# Designing a minibinder for a riboflavin kinase

The surface this binder covers on a Rhizobiaceae riboflavin kinase combines helices, strands and loops, with hydrophobic side chains set among charged ones. The binder has 77 residues.

Target sequence: MDEAALLLGYRFSVRHTVIAGRQLGRELGFPTANMKLCARTPLRNGVYAVRLRRADGRIYDGVASLGLRPTIEDDGIQLLETHIFDFSADLYGEACTVSFFDFIRDEQKFDGLDALVLAISRDQDHARSRLRSVEPVSNLDAAMNF

Starting binder: MSEELKKFAKKKRKELEEAFEKGDEKEIDKIMSEVVKELKKHPKEYKEFKRLAKAAKFIAGPQGVQFFIEFLKMLER

All structures and changes in binding here are computed by a model that judges predicted interfaces; none is measured. Each candidate carries substitutions in the binder and is compared with the baseline, the best design so far.

## The central loop and helix 4

Q: What do Ala60→Phe, Gly64→Met and Glu70→Leu do together?

A: They give a predicted gain, and the binder shifts its pose. Ala60 made backbone hydrogen bonds to target Arg22 and Glu81; Phe60 instead lies against target Thr32, Val63, Ala64, Ser65, Glu81 and His83. Met64 reaches target Phe30, where glycine had no steady contact. Leu70 gives up a hydrogen bond to the target's Gly112 backbone but adds Phe110 and Leu116. Burying more nonpolar surface probably helps. This becomes the baseline.

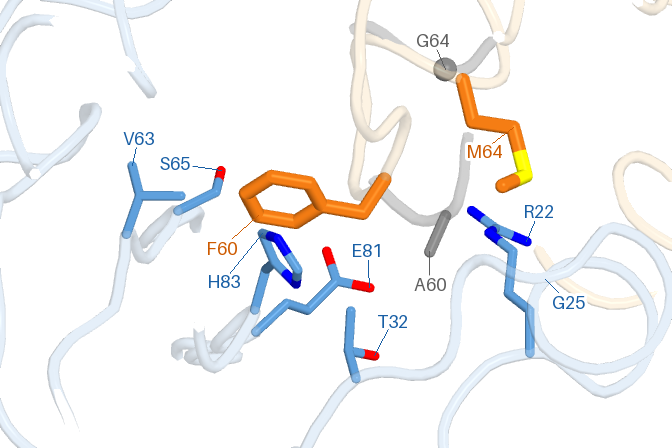
Ala60→Phe and Gly64→Met near target Arg22, Thr32, Val63 and His83, with the old binder laid onto the new pose, old side chains gray, new ones orange and target residues blue. These views use one predicted model apiece and draw its polar contacts as dashes; the description keeps to bonds found in a majority of the models.

Q: How do Phe67→Met and Phe71→Ala in helix 4 fare?

A: The candidate is far less likely to bind, by the model. Phe67 covered target Leu113, Leu116 and Val117, whereas methionine holds only Leu113, which Ala71 merely grazes. Removing both rings probably leaves this hydrophobic patch poorly covered.

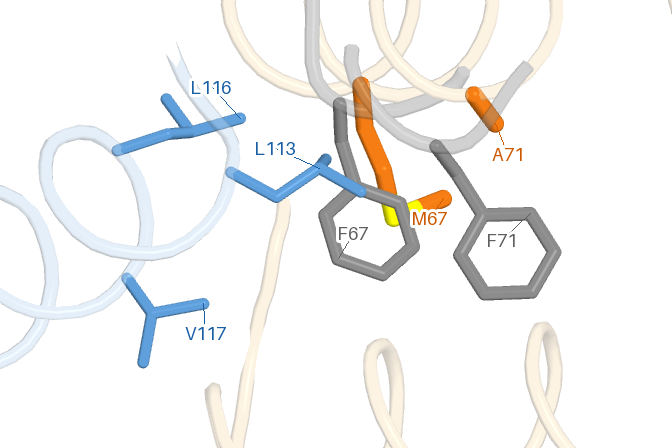
Phe67→Met and Phe71→Ala beside target Leu113, Leu116 and Val117.

Q: What if Met64→Gly and Leu70→Glu restore the starting residues?

A: The result is a predicted loss. Position 64 loses target Phe30, and position 70 loses target Phe110 and Leu116. Since Phe60 stays, at least one of Met64 and Leu70 appears to contribute in its own right.

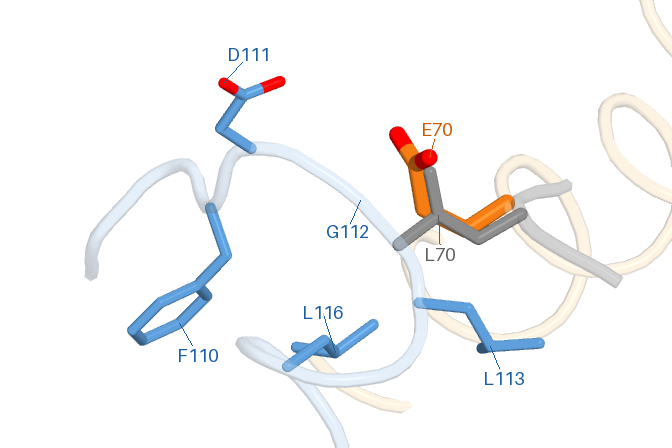
Leu70→Glu near target Phe110, Leu113 and Leu116.

## Helix 3, helix 4 and the loop between them

Q: What follows from Ala55→Gln and Gln63→Glu?

A: The pair is predicted to stabilize the complex and is carried forward. In helix 3, Gln55 rests on target Val117, which alanine only brushed. In helix 4, Glu63 turns a hydrogen bond with target Arg105 into a salt bridge and adds contact with target Leu116. Charge pairing is a plausible cause, though its share is not isolated.

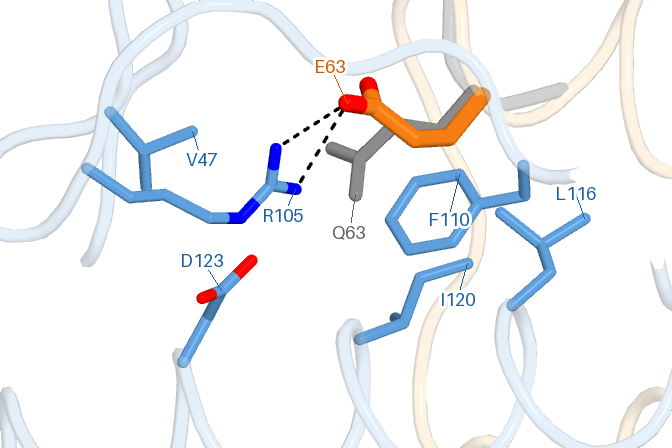
Gln63→Glu near target Arg105, Leu116 and Ile120.

Q: And Leu52→Lys with Ile59→Leu?

A: This candidate is more likely to bind, by the model, and becomes the baseline. Lys52 in helix 3 keeps leucine's contact with target Leu113 and adds a salt bridge to target Asp114. Its hydrocarbon stem and charged tip seem suited to these neighbours. In the loop, Leu59 keeps target Phe30 but loses Ile120, while binder Met64 moves from target Phe30 to Leu24.

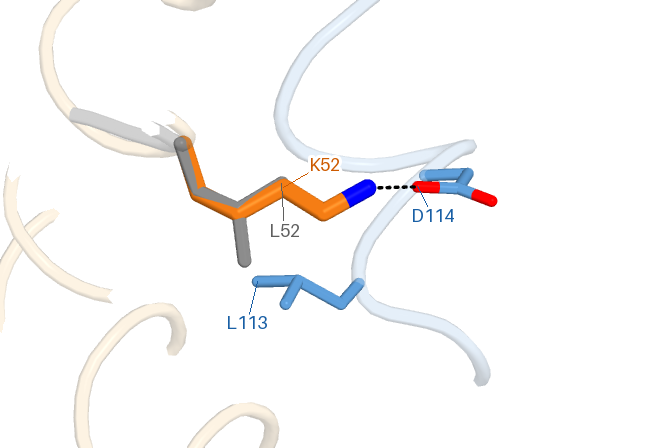
Leu52→Lys beside target Leu113 and Asp114.

Q: What comes of Leu59→Phe, Gln66→Leu and Phe67→Tyr?

A: A large predicted loss, although Phe59 adds target Leu116 and Ile120 and Tyr67 keeps its partners. Leu66 trades glutamine's hydrogen bonds to the backbone of target Gln108 and Phe110 for nonpolar contact. That trade may be costly, as may placing tyrosine's hydroxyl in a hydrophobic patch.

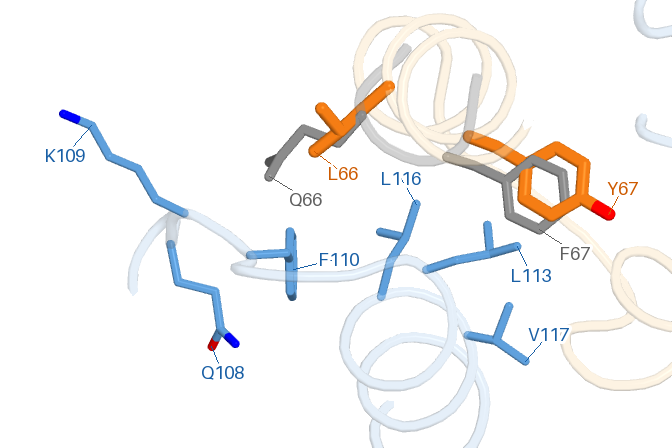
Phe67→Tyr and Gln66→Leu near target Gln108, Phe110, Leu113 and Val117.

Q: How does the complex respond to Asp24→Glu and Glu63→Leu?

A: They are predicted to destabilize it greatly. Binder position 24 has no steady contact either way. Leu63 touches target Phe110 and Ile120 but cannot pair with Arg105, which again suggests that this salt bridge matters.

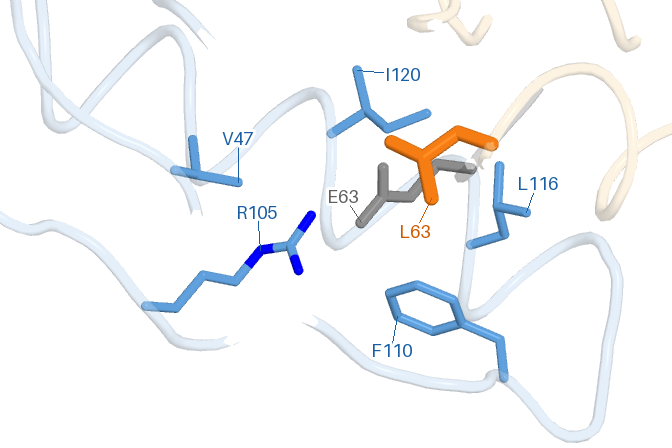
Glu63→Leu near target Arg105, Phe110 and Ile120.

Q: What happens with Lys57→Tyr and Phe58→Thr in the loop?

A: The model makes binding less likely. Tyr57 stays against target Ser121 and Gln124 but loses the salt bridge to Asp125. The smaller Thr58 keeps target His83 and gives up Phe30 and Pro31. Either lost interaction could be responsible.

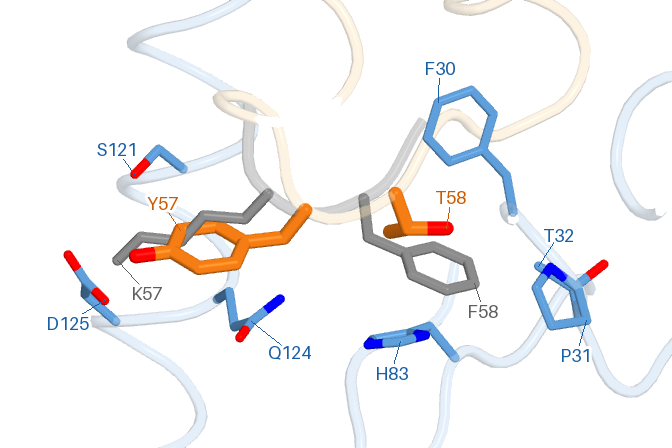
Phe58→Thr and Lys57→Tyr near target Phe30, Pro31, His83 and Asp125.

Q: What is the effect of Met1→Pro and Pro62→Arg?

A: A predicted loss. Position 1 makes no steady contact. Pro62 only skimmed the target, while Arg62 hydrogen-bonds to its Ser65. However, binder Glu63 now sits near the like-charged target Asp123, and removing proline may loosen the start of helix 4.

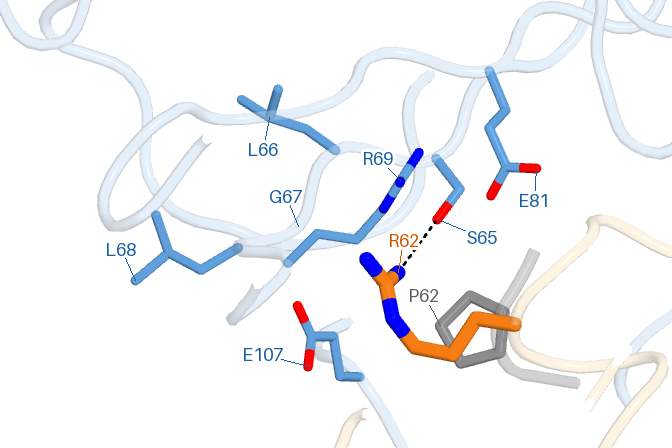
Pro62→Arg near target Ser65, Gly67 and Arg69.

## Helix 2 and the central interface

Q: Where do Glu25→Gln and Gln55→Ile lead?

A: To a large predicted loss. Glu25 in helix 2 formed a salt bridge with target Arg22 and lay against Arg69; neutral glutamine keeps just a hydrogen bond to Arg22. Ile55 firms up contact with target Val117, but that apparently cannot compensate.

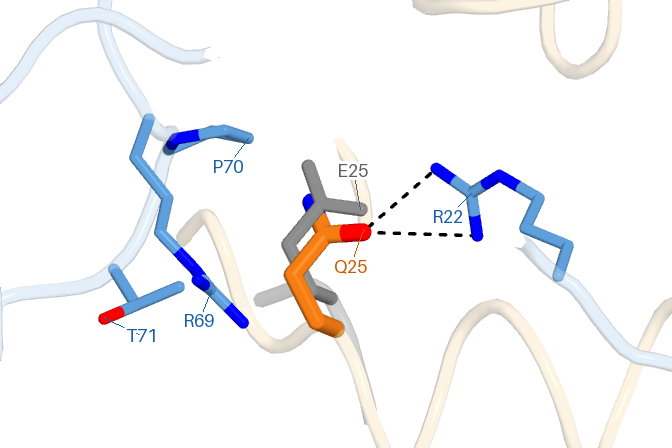
Glu25→Gln near target Arg22 and Arg69.

Q: How do Leu59→Gly and Met74→Lys compare with the baseline?

A: They make binding much less likely, by the model. Glycine removes the side chain that lay on target Phe30 and probably makes the loop more flexible. Position 74 only grazes target Leu113, before and after.

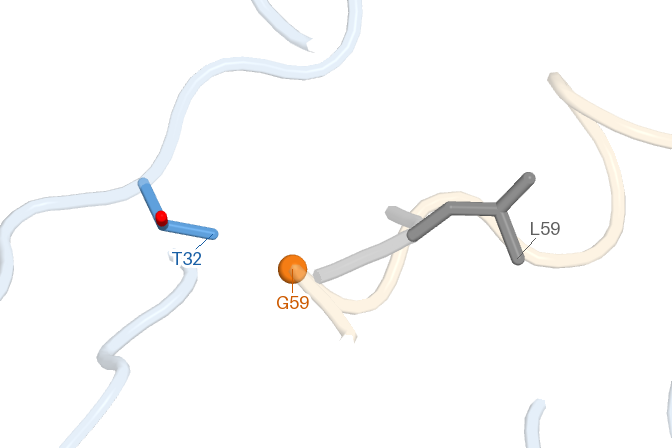
Leu59→Gly near target Thr32, with the old binder laid onto the new pose.

Q: What about Lys57→Tyr combined with Phe71→Ala?

A: This is predicted to destabilize the complex sharply. Tyr57 keeps target Gln124 but loses Ser121 and the Asp125 salt bridge. Phe71 hardly reached the target in this baseline, so any cost of removing it may lie in the binder's own packing.

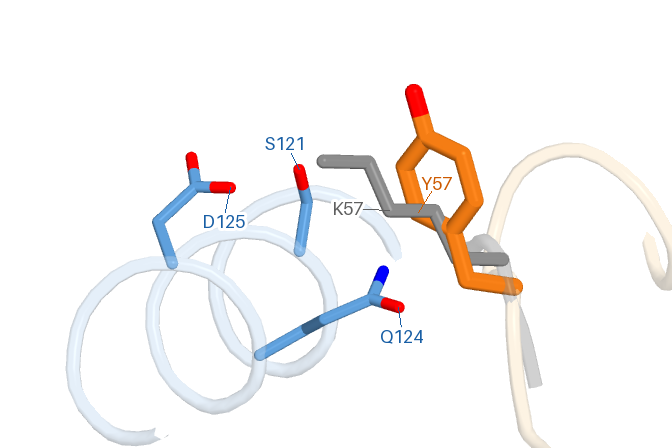
Lys57→Tyr near target Ser121, Gln124 and Asp125.

Q: What results from Glu25→Tyr, Tyr46→Lys and Leu70→Lys?

A: The predicted loss is large. Tyr25 lies along target Leu68, Arg69 and Pro70 without the Arg22 salt bridge, and Lys46 loses a faint contact with target Leu28. Lys70 retains leucine's partners and hydrogen-bonds to the target's Phe110 backbone, but its charge may suit these nonpolar surroundings poorly.

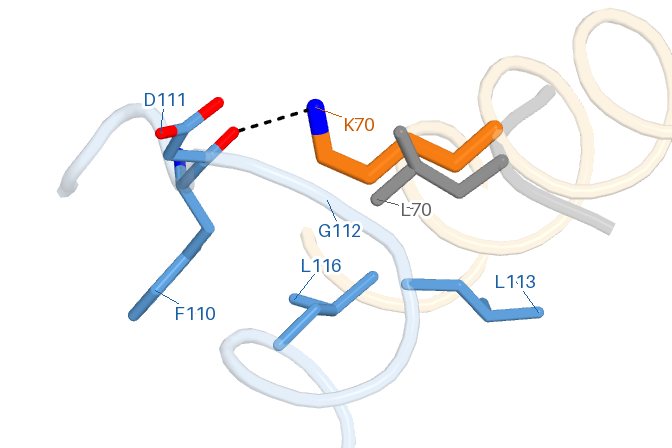
Leu70→Lys near target Phe110, Leu113 and Leu116.

Q: How do Gly23→Tyr, Glu25→Asp and Phe68→Tyr turn out?

A: By the model, the candidate is far less likely to bind. Tyr23 settles against target Pro70 and Asp25 pairs with target Arg22 and Arg69, while Tyr68 keeps target Leu24 but loses Leu28. These contacts do not readily explain so large a drop, but an acid at position 25 is evidently no guarantee.

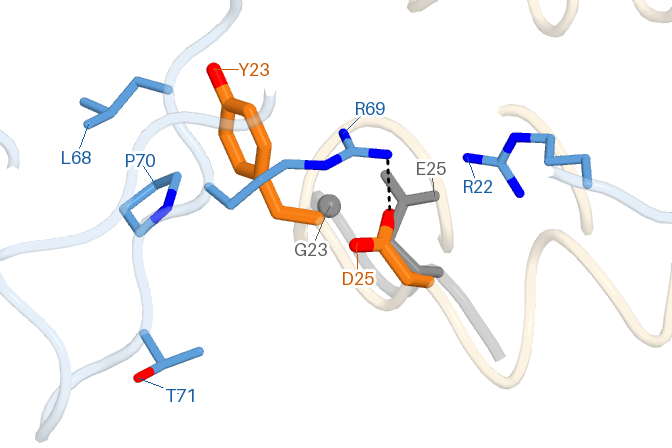
Glu25→Asp and Gly23→Tyr near target Arg22, Arg69 and Pro70.

Q: What do Glu25→Met, Gln55→Tyr and Met74→Phe bring?

A: They bring a predicted loss. Met25 exchanges both target arginines for target Leu68. Tyr55 remains marginal, and Phe74 makes no steady contact. The missing salt bridge is a plausible cause, with little gained from the new rings.

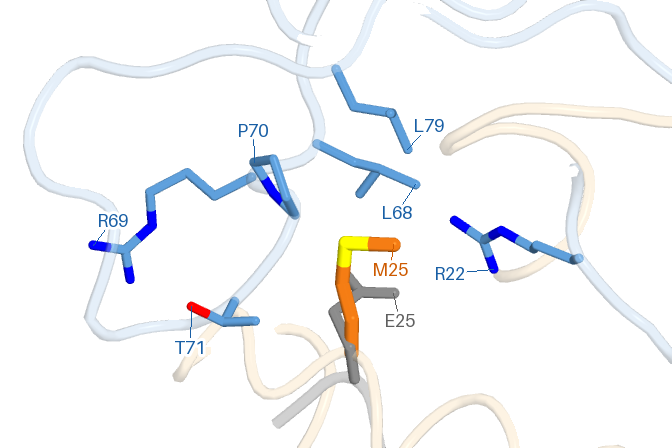
Glu25→Met near target Arg22, Leu68 and Arg69.

## The loop and its flanking helices

Q: What happens under Lys57→Gln, Phe67→Leu and Phe68→Ile?

A: They are predicted to destabilize the complex. Gln57 hydrogen-bonds to target Gln124 but lacks the Asp125 salt bridge. Leu67 loses target Val117, and Ile68 loses target Leu28 while only brushing Leu24. The smaller side chains seem to cover less than the rings did.

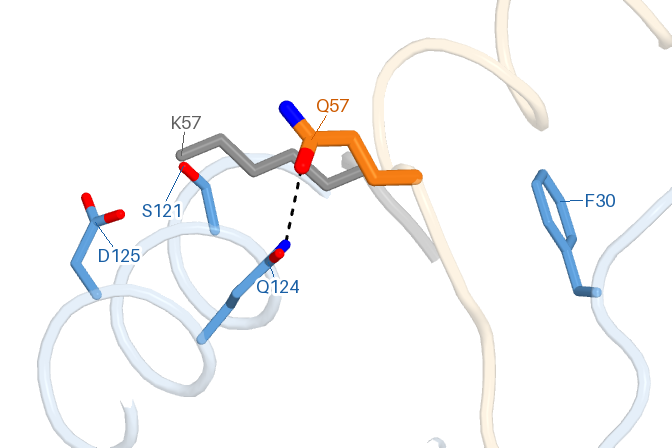
Lys57→Gln near target Ser121, Gln124 and Asp125.

Q: How do Ala53→Leu and Leu70→Phe fare?

A: They give a large predicted loss. Both keep their partners, with Leu53 adding target Leu28 and Phe70 adding target Asp111. Yet binder Phe49 loses target Leu28 and binder Ala56 loses target Ile120, suggesting that the extra bulk displaces helix 3.

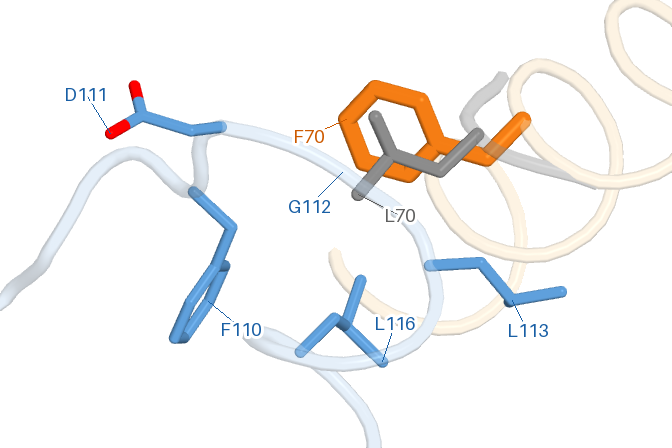
Leu70→Phe near target Phe110, Asp111 and Leu113.

Q: What follows from Phe49→Trp, Phe58→Lys and Leu59→Met?

A: Binding becomes much less likely, by the model. Trp49 still meets target Leu28, and Met59 still meets target Phe30. Lys58 hydrogen-bonds to the target's Gly29 backbone but loses Pro31. The contacts change little, though lysine, like threonine, may replace the ring poorly.

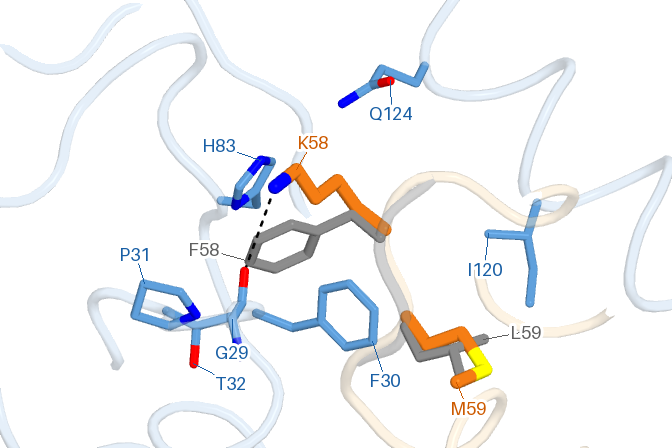
Phe58→Lys and Leu59→Met near target Gly29, Phe30, Pro31 and His83.

## What this surface wants

The best design is the baseline carrying Leu52→Lys, Ala55→Gln, Ile59→Leu, Ala60→Phe, Gln63→Glu, Gly64→Met and Glu70→Leu. It shows a large predicted gain over the start, and its modelled interface is confident.

Final binder: MSEELKKFAKKKRKELEEAFEKGDEKEIDKIMSEVVKELKKHPKEYKEFKRKAKQAKFLFGPEMVQFFILFLKMLER

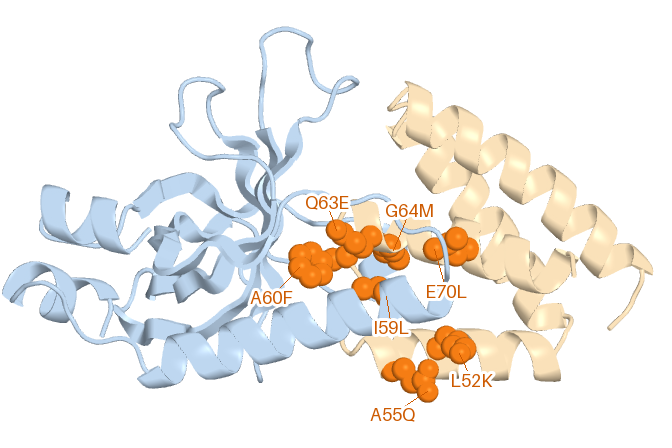
The whole final complex, with the target pale blue, the binder pale orange and side chains that differ from the start as orange spheres.

Because substitutions came in groups, individual roles remain inferences. The predictions favor a hydrophobic centre: binder Phe60 against the target's strands, Phe58 and Leu59 on target Phe30, Met64 and Phe68 on target Leu24, and Phe67 and Leu70 on target Leu113 and Leu116.

Around it, they favor matched charges: binder Glu25 with target Arg22, Lys52 with target Asp114, Lys57 with target Asp125, and Glu63 with target Arg105. Binder Gln66 supplies hydrogen bonds to the target's backbone.

They disfavor removing those charges, replacing the binder's phenylalanines, putting a charge at position 70, and enlarging positions 53 and 70 together. Extra contact alone does not ensure a predicted gain.